Mutations in a minibinder designed against a plant phosphotransfer protein

The target was a histidine-containing phosphotransfer protein from Mesangiospermae, or possibly one domain of it, with this sequence: MEIVAKLQKQFMDFISALYREFLQLQNLQDESNPDFVREVVSLFFVDSENLINNLTAALQQQVVDFKQVDSHVHQFKGSSSSIGAQRVKNACVAFKTFCEGKNIEGCVQCLQQVKHEYFLVKNKLETLMMLEKQILAAGGRIPDLS

The starting design was a minibinder of 73 residues: GLDLDILGEDMSDEEFEAFMDALDAYDFDEEDYESEDERRAARYLDVAQLMRRRGRSKRMLRRVLKDIYRKIQ

Structure prediction before any mutation:
Amino acid sequence: MEIVAKLQKQFMDFISALYREFLQLQNLQDESNPDFVREVVSLFFVDSENLINNLTAALQQQVVDFKQVDSHVHQFKGSSSSIGAQRVKNACVAFKTFCEGKNIEGCVQCLQQVKHEYFLVKNKLETLMMLEKQILAAGGRIPDLS
Amino acid sequence: GLDLDILGEDMSDEEFEAFMDALDAYDFDEEDYESEDERRAARYLDVAQLMRRRGRSKRMLRRVLKDIYRKIQ
């Protein structure tokens, strides 16, 4: 009981550092699909790292295809939205502005900002998933975040 | 636009594939939405797009789409 309450508090403290939109994702998880949040978070990691690699390669080309860059950034914005990663989404919005202006230096700087925000939220999500696992292993329930 | 009312029905395999194809082709622009409810719906459908793009099964996607419909009513 005491260990469950301690883990639940750590979970709540950590989740409060995420955007409110992550709660929408948790609302889709239930007993019939108990791994849903973990599954979507895993898909987000794979998708995001593929997009980072594709953006890096696209910006290193002799002639930058800004339509291709914009397409990758748009996908990243969408996947960030799906998980509630607001800081990554906001960095993608700024990135699209530089892409529209064909500003290569601005795009390179925005890619670094997107990577920075992505790895910060990745670490938070990994910690959150670990806490969830520990609560369940200790016989507890995930706290209601509403 | 997308026909969201179909999400409230048991879609045939043909209807499901047509909806998922339309979803894959749909370009969500969240900045153009006028209400928080519309923005919330778009974010849920972004989840379905991510899952389709990463190769999740038809069974999983059907379940997710029904759950989304319940949340956006």

All structures and outcomes came from computational prediction, and none was confirmed by experiment.

The first round put tryptophan in place of the binder's Arg56, and the variant scored far below its parent, the starting design. From its loop, the arginine had formed a salt bridge with target Glu39 and rested against target Leu43. The variant could not be placed reliably on the target, perhaps because a neutral, bulky indole cannot pair with a carboxylate as arginine does.

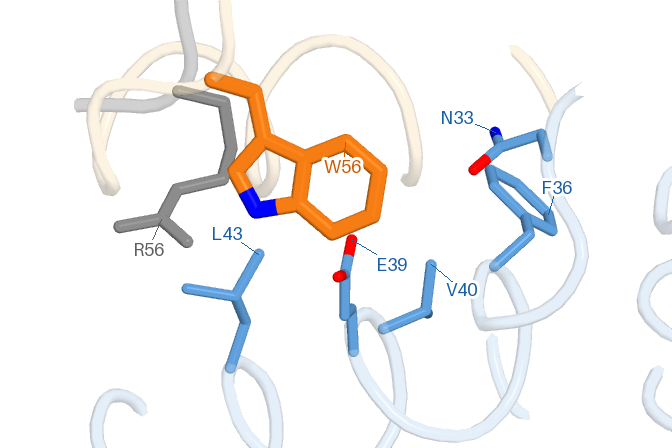
Tryptophan (orange) in place of binder Arg56 (gray), with target residues including Glu39 and Leu43 in blue. The close-ups each come from a single predicted structure, whose polar contacts are dashed; only those that persist from model to model count as bonds in the text.

Round two combined leucine in place of Arg43 with tyrosine in place of Arg54, both in the binder's third helix, and the modelled interaction got weaker. Arg43 had lain against target Glu21 and Ser81 and hydrogen bonded to Gln24, while Arg54 had touched target Leu43 and formed a salt bridge with Asp47. Removing positive charge near acidic residues was a plausible cause, but no dependable structure emerged to show it.

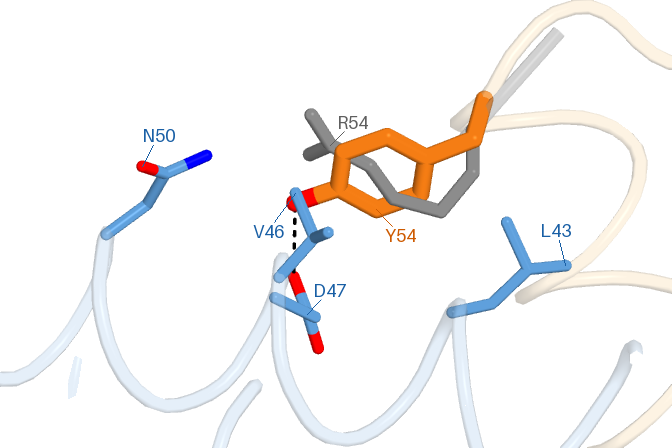
Tyrosine in place of binder Arg54, near target Leu43 and Asp47.

With tryptophan in place of Leu50, the binder of round three scored below the parent. This third-helix leucine had nestled against target Leu43, Phe44 and Asp47. The variant's position on the target was uncertain, so it could only be inferred that the indole was too large for this mostly hydrophobic patch.

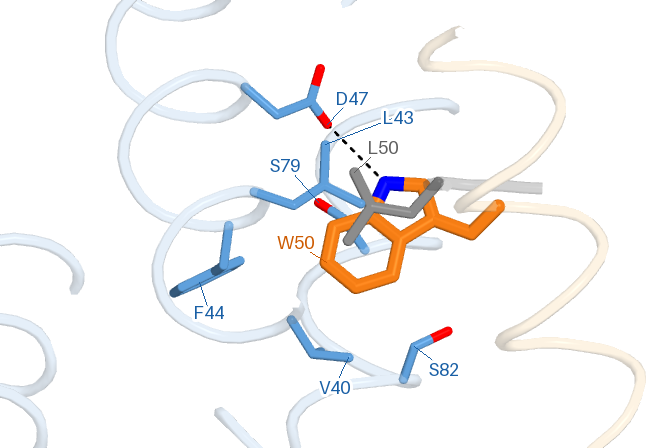
Tryptophan in place of binder Leu50, beside target Leu43, Phe44 and Asp47.

Round four placed phenylalanine at the binder's Tyr44 and lysine at Arg54, giving what was expected to be a weaker binder. Tyr44, also in the third helix, had lain across target Gln24 and Leu28 and hydrogen bonded to the Gln24 backbone. Phenylalanine lacks its hydroxyl, and lysine may have reached target Asp47 less well than arginine. Without a trustworthy complex, neither explanation could be checked.

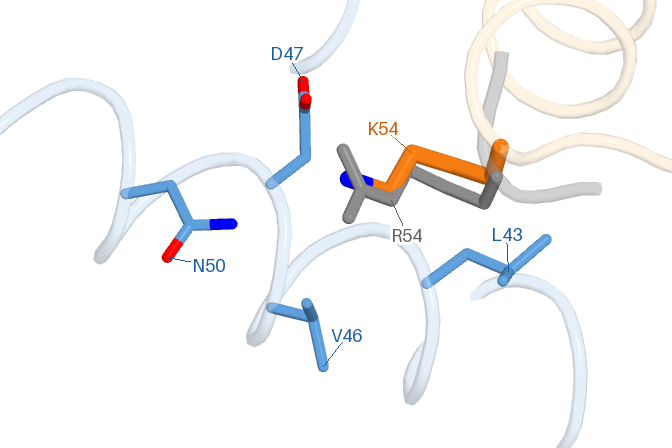
Lysine in place of binder Arg54, near target Leu43, Asp47 and Asn50.

In round five, serine in place of binder Tyr44 scored about level with the parent and was not kept. The small side chain only grazed target Gln24, giving up both the backbone hydrogen bond and the contact with Leu28. Those interactions therefore seemed dispensable in the starting design.

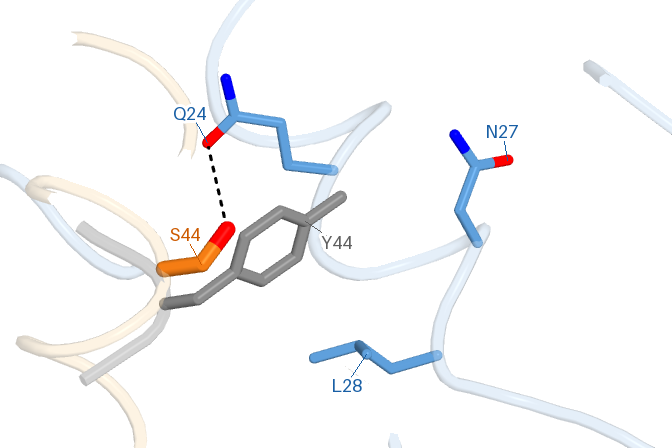
Serine in place of binder Tyr44, with target Gln24, Asn27 and Leu28.

Round six introduced glutamine in place of Glu30, in a binder loop, and valine in place of Arg63, in the fourth helix. The modelled interaction became much weaker, with no reliable arrangement of the two chains. Glu30 had formed a salt bridge with target Lys89, and Arg63 had hydrogen bonded to the backbone of target Ser32. Glutamine has no charge and valine no side-chain donor, so either loss could have mattered.

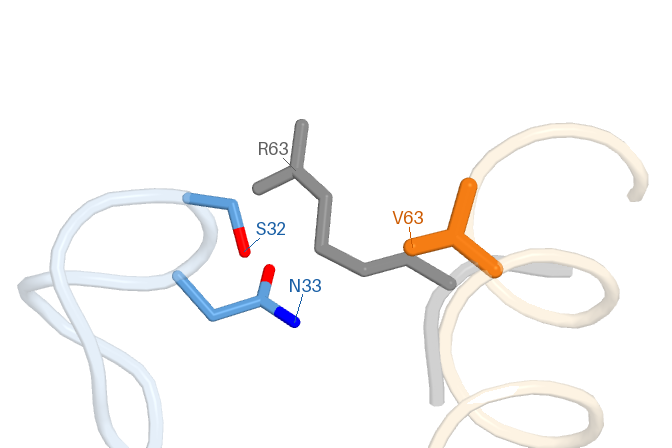
Valine in place of binder Arg63, near target Ser32 and Asn33.

Tryptophan in place of binder Tyr44, in round seven, left the modelled interaction about the same, and the parent was retained. The indole reproduced the tyrosine's contacts with target Gln24 and Leu28, including the backbone hydrogen bond. The site apparently had room for a larger ring but gained nothing from it.

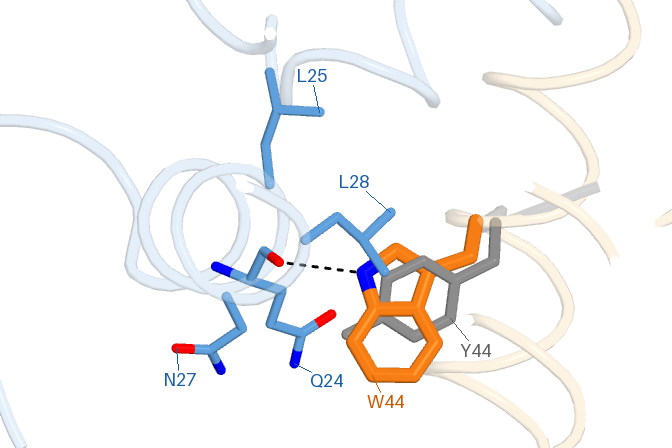
Tryptophan in place of binder Tyr44, with target Gln24, Leu25 and Leu28.

In round eight the binder carried phenylalanine in place of Tyr44 and lysine in place of Leu50, and it scored far below the parent. No convincing complex was predicted. A charge where leucine had met target Leu43 and Phe44 would probably be costly to bury, even with Asp47 nearby, although the lysine was not tested alone.

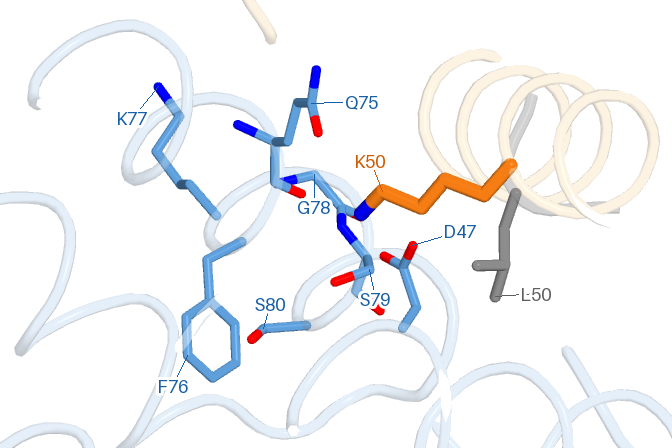
Lysine in place of binder Leu50, overlaid on the parent's pose, with target Asp47, Gln75 and Ser79.

Round nine put histidine in place of Arg63 and glutamine in place of Asp67, both in the binder's fourth helix. This variant scored above the starting design and became the parent. Where arginine had bonded to the backbone of target Ser32, histidine hydrogen bonded to both Asp30 and Ser32. Binder Asp67 had sat close to the like charge of target Asp30, whereas the neutral glutamine lightly brushed Asn27, Leu28 and Asp30. Relief of repulsion, the new hydrogen bonding, or both may have accounted for the gain.

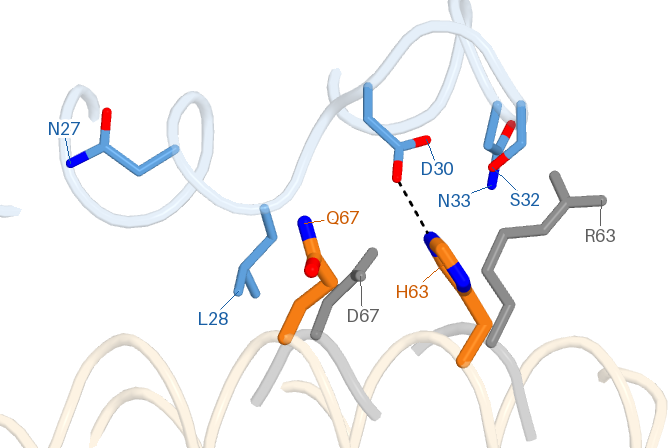
Histidine and glutamine in place of binder Arg63 and Asp67, near target Asn27, Asp30 and Ser32.

Asparagine in place of binder Tyr44, in round ten, made the modelled interaction much weaker and left the binder's placement unresolved. The tyrosine had covered target Gln24 and Leu28, but losing the ring was an insufficient explanation, since serine had been tolerated earlier. Asparagine's poor fit to helices or the changed parent might have contributed.

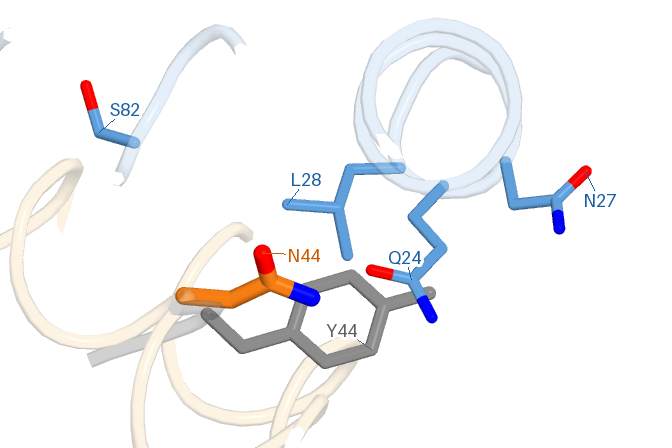
Asparagine in place of binder Tyr44, overlaid on the parent's pose, with target Gln24, Asn27 and Leu28.

The design in round eleven, with tyrosine in place of Arg43 and phenylalanine in place of Leu50, was expected to be a weaker binder. Tyrosine traded the arginine's salt bridge with target Glu21 and hydrogen bond to Gln24 for bonds to the backbone of Glu21 and Ser82. Phenylalanine still met target Leu43 and Phe44 and now reached Val40 and Ser79. Binder Tyr44, Asp46 and Met51 also gained contacts, but Arg53 lost its salt bridge with target Asp47, and some packing against target Gly78 and Ser82 disappeared. The additions apparently did not make up for the losses.

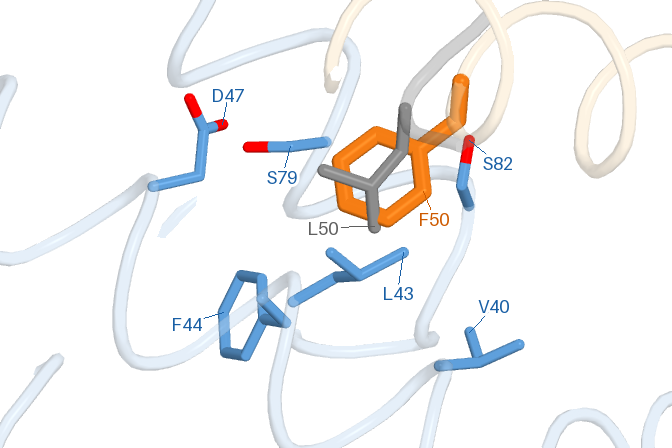
Phenylalanine in place of binder Leu50, among target Val40, Leu43, Phe44 and Ser79.

Round twelve gave the binder glutamine in place of Glu31 and tyrosine in place of Arg40, and it scored below the parent. Loop position 31 lost a marginal contact with target Val93, while the tyrosine, in the third helix, lay more fully against target Gln24 than arginine had. Binder Asp27 also gained a salt bridge with target Lys77. These contacts did not explain the decline.

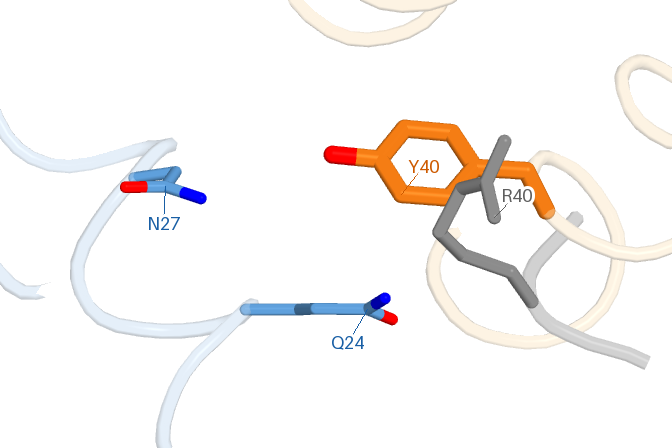
Tyrosine in place of binder Arg40, beside target Gln24 and Asn27.

In round thirteen, glutamate in place of Asp29 and leucine in place of Glu31, in the same binder loop, weakened the modelled interaction. Asp29 had formed a salt bridge with target Lys77; the longer glutamate leaned on that lysine but paired with Lys89 instead. Leucine found no lasting contact, and binder Arg43 lost its hydrogen bond to target Gln24. The shifted pairing or the loop's reduced negative charge may have been responsible.

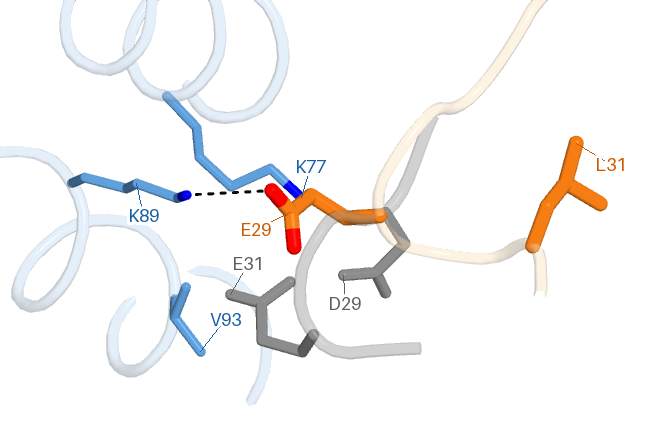
Glutamate and leucine in place of binder Asp29 and Glu31, with target Lys77, Lys89 and Val93.

Round fourteen paired glycine in place of binder Glu30 with lysine in place of Arg54. The variant scored far below the parent and had no well-defined position on the target. Glycine removed the carboxylate that had paired with target Lys89 and may have loosened the loop, while lysine offered target Asp47 a less versatile partner than arginine. Their effects could not be separated.

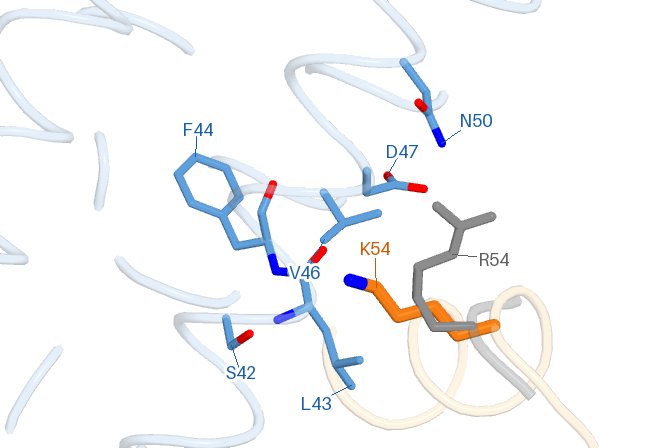
Lysine in place of binder Arg54, overlaid on the parent's pose, with target Leu43, Val46 and Asp47.

With alanine in place of Arg40 and isoleucine in place of Arg53, the design in round fifteen was expected to be a much weaker binder. Of these third-helix residues, Arg40 had only skimmed target Gln24, whereas Arg53 had formed a salt bridge with target Asp47 and rested on Gln75. The lost charge pair was the likelier cause, though the mutations came together and the predicted complex was unreliable.

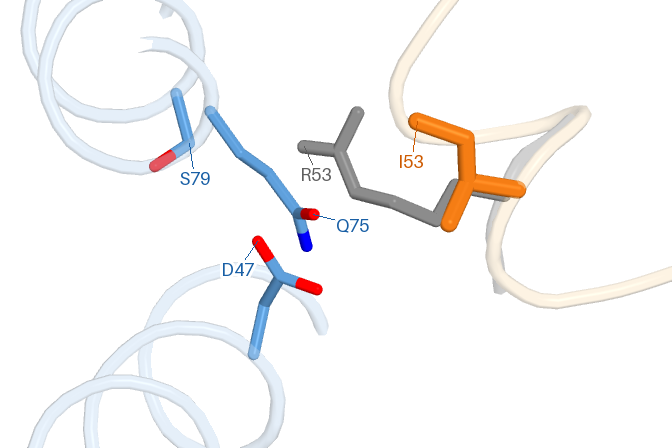
Isoleucine in place of binder Arg53, overlaid on the parent's pose, with target Asp47, Gln75 and Ser79.

In round sixteen, glutamine in place of Asp46, in the binder's third helix, made the modelled interaction stronger and was carried forward. Like the aspartate, it hydrogen bonded to target Ser81 and lay against Ser82, although contact with Gly78 was absent from this prediction. Binder Tyr44 gained a hydrogen bond to target Asn27. A neutral amide may have suited this uncharged surface because it sheds water more easily than a carboxylate.

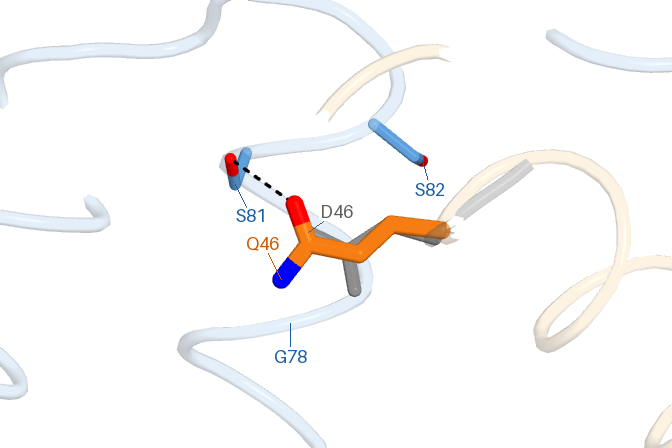
Glutamine in place of binder Asp46, with target Gly78, Ser81 and Ser82.

Round seventeen put leucine in place of Ile68 and arginine in place of Lys71, in the binder's fourth helix, and the result scored far below the new parent. Arginine kept the lysine's contact with target Asn27, but leucine lost the isoleucine's hold on target Leu28. Binder His63 and Gln67 gained contacts with Leu28, and Arg43 paired with target Glu21, yet the hydrogen bonds from binder Tyr44 and Gln46 vanished and Val47 left target Leu25. A change in side-chain shape may thus have shifted both helices against the target.

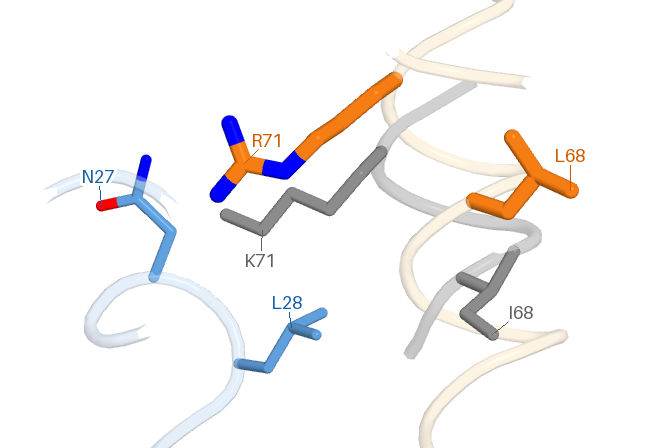
Leucine and arginine in place of binder Ile68 and Lys71, beside target Asn27 and Leu28.

Round eighteen introduced phenylalanine in place of Tyr33, in a binder loop, and glutamate in place of Met60, in the fourth helix. The variant was expected to be a stronger binder and became the parent. Neither aromatic residue touched the target consistently, and position 60 exchanged a contact with target Asn33 for proximity to the like-charged Glu39. The contacts offered no explanation for the improvement.

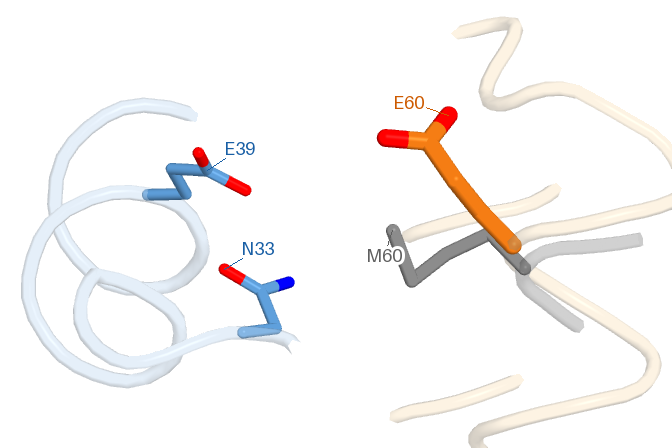
Glutamate in place of binder Met60, near target Asn33 and Glu39.

In round nineteen, a binder with lysine in place of Arg40 and leucine in place of His63 scored about the same as the parent and was not adopted. Lysine preserved the backbone hydrogen bond and packing with target Gln24. Leucine gave up the hydrogen bonds to target Asp30 and Ser32, and binder Tyr44 lost its bond to target Asn27. These bonds appeared to matter little here, unless the lysine compensated for them.

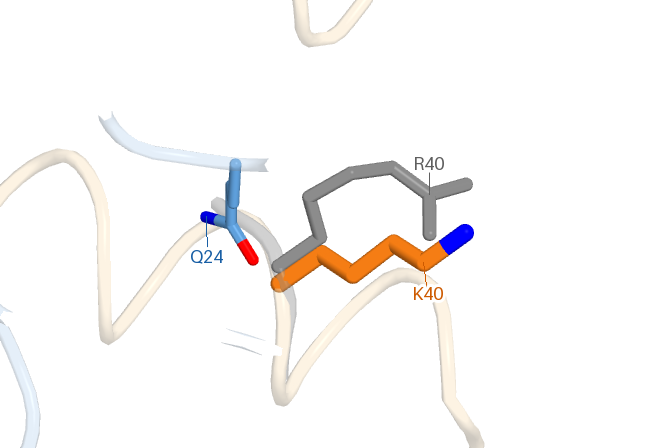
Lysine in place of binder Arg40, beside target Gln24.

The best design overall came from round eighteen and carried Phe33, Gln46, Glu60, His63 and Gln67. It scored far above the starting design, and its interface was predicted with confidence. Its sequence was: GLDLDILGEDMSDEEFEAFMDALDAYDFDEEDFESEDERRAARYLQVAQLMRRRGRSKRELRHVLKQIYRKIQ

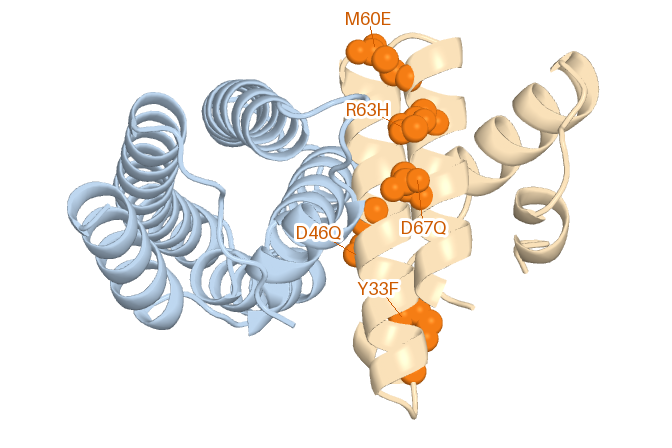
The whole final complex, with the target in pale blue, the binder in pale orange and the side chains that differ from the start as orange spheres.

Taken together, the predictions favored a binder with a hydrophobic centre, supplied mainly by its third helix. Binder Val47 met target Leu25, Leu28 and Val40, binder Leu50 met target Leu43 and Phe44, and binder Met51 met target Phe36. From the fourth helix, Val64 and Ile68 added packing on target Phe36 and Leu28, respectively. Of these binder positions only 50 and 68 were varied, and the results favored keeping leucine and isoleucine there, although only tryptophan at 50 was tested alone.

Around that centre, the predictions favored complementary charges: binder arginines at 53 and 54 for target Asp47, at 56 for target Glu39 and at 43 near target Glu21 and Gln24, with binder Glu30 for target Lys89. Every variant that altered one of these scored below its parent, though only Arg56 was changed in isolation. Neutral glutamine was preferred to aspartate at binder position 46, facing target Ser81 and Ser82, and possibly at 67, facing target Asp30. Binder positions 40, 44 and 63 tolerated some replacements. The changes to avoid, according to the predictions, were bulk or charge at position 50, asparagine at 44 and removal of the flanking salt bridges, with caution warranted even for conservative exchanges at 54, 68 and 71.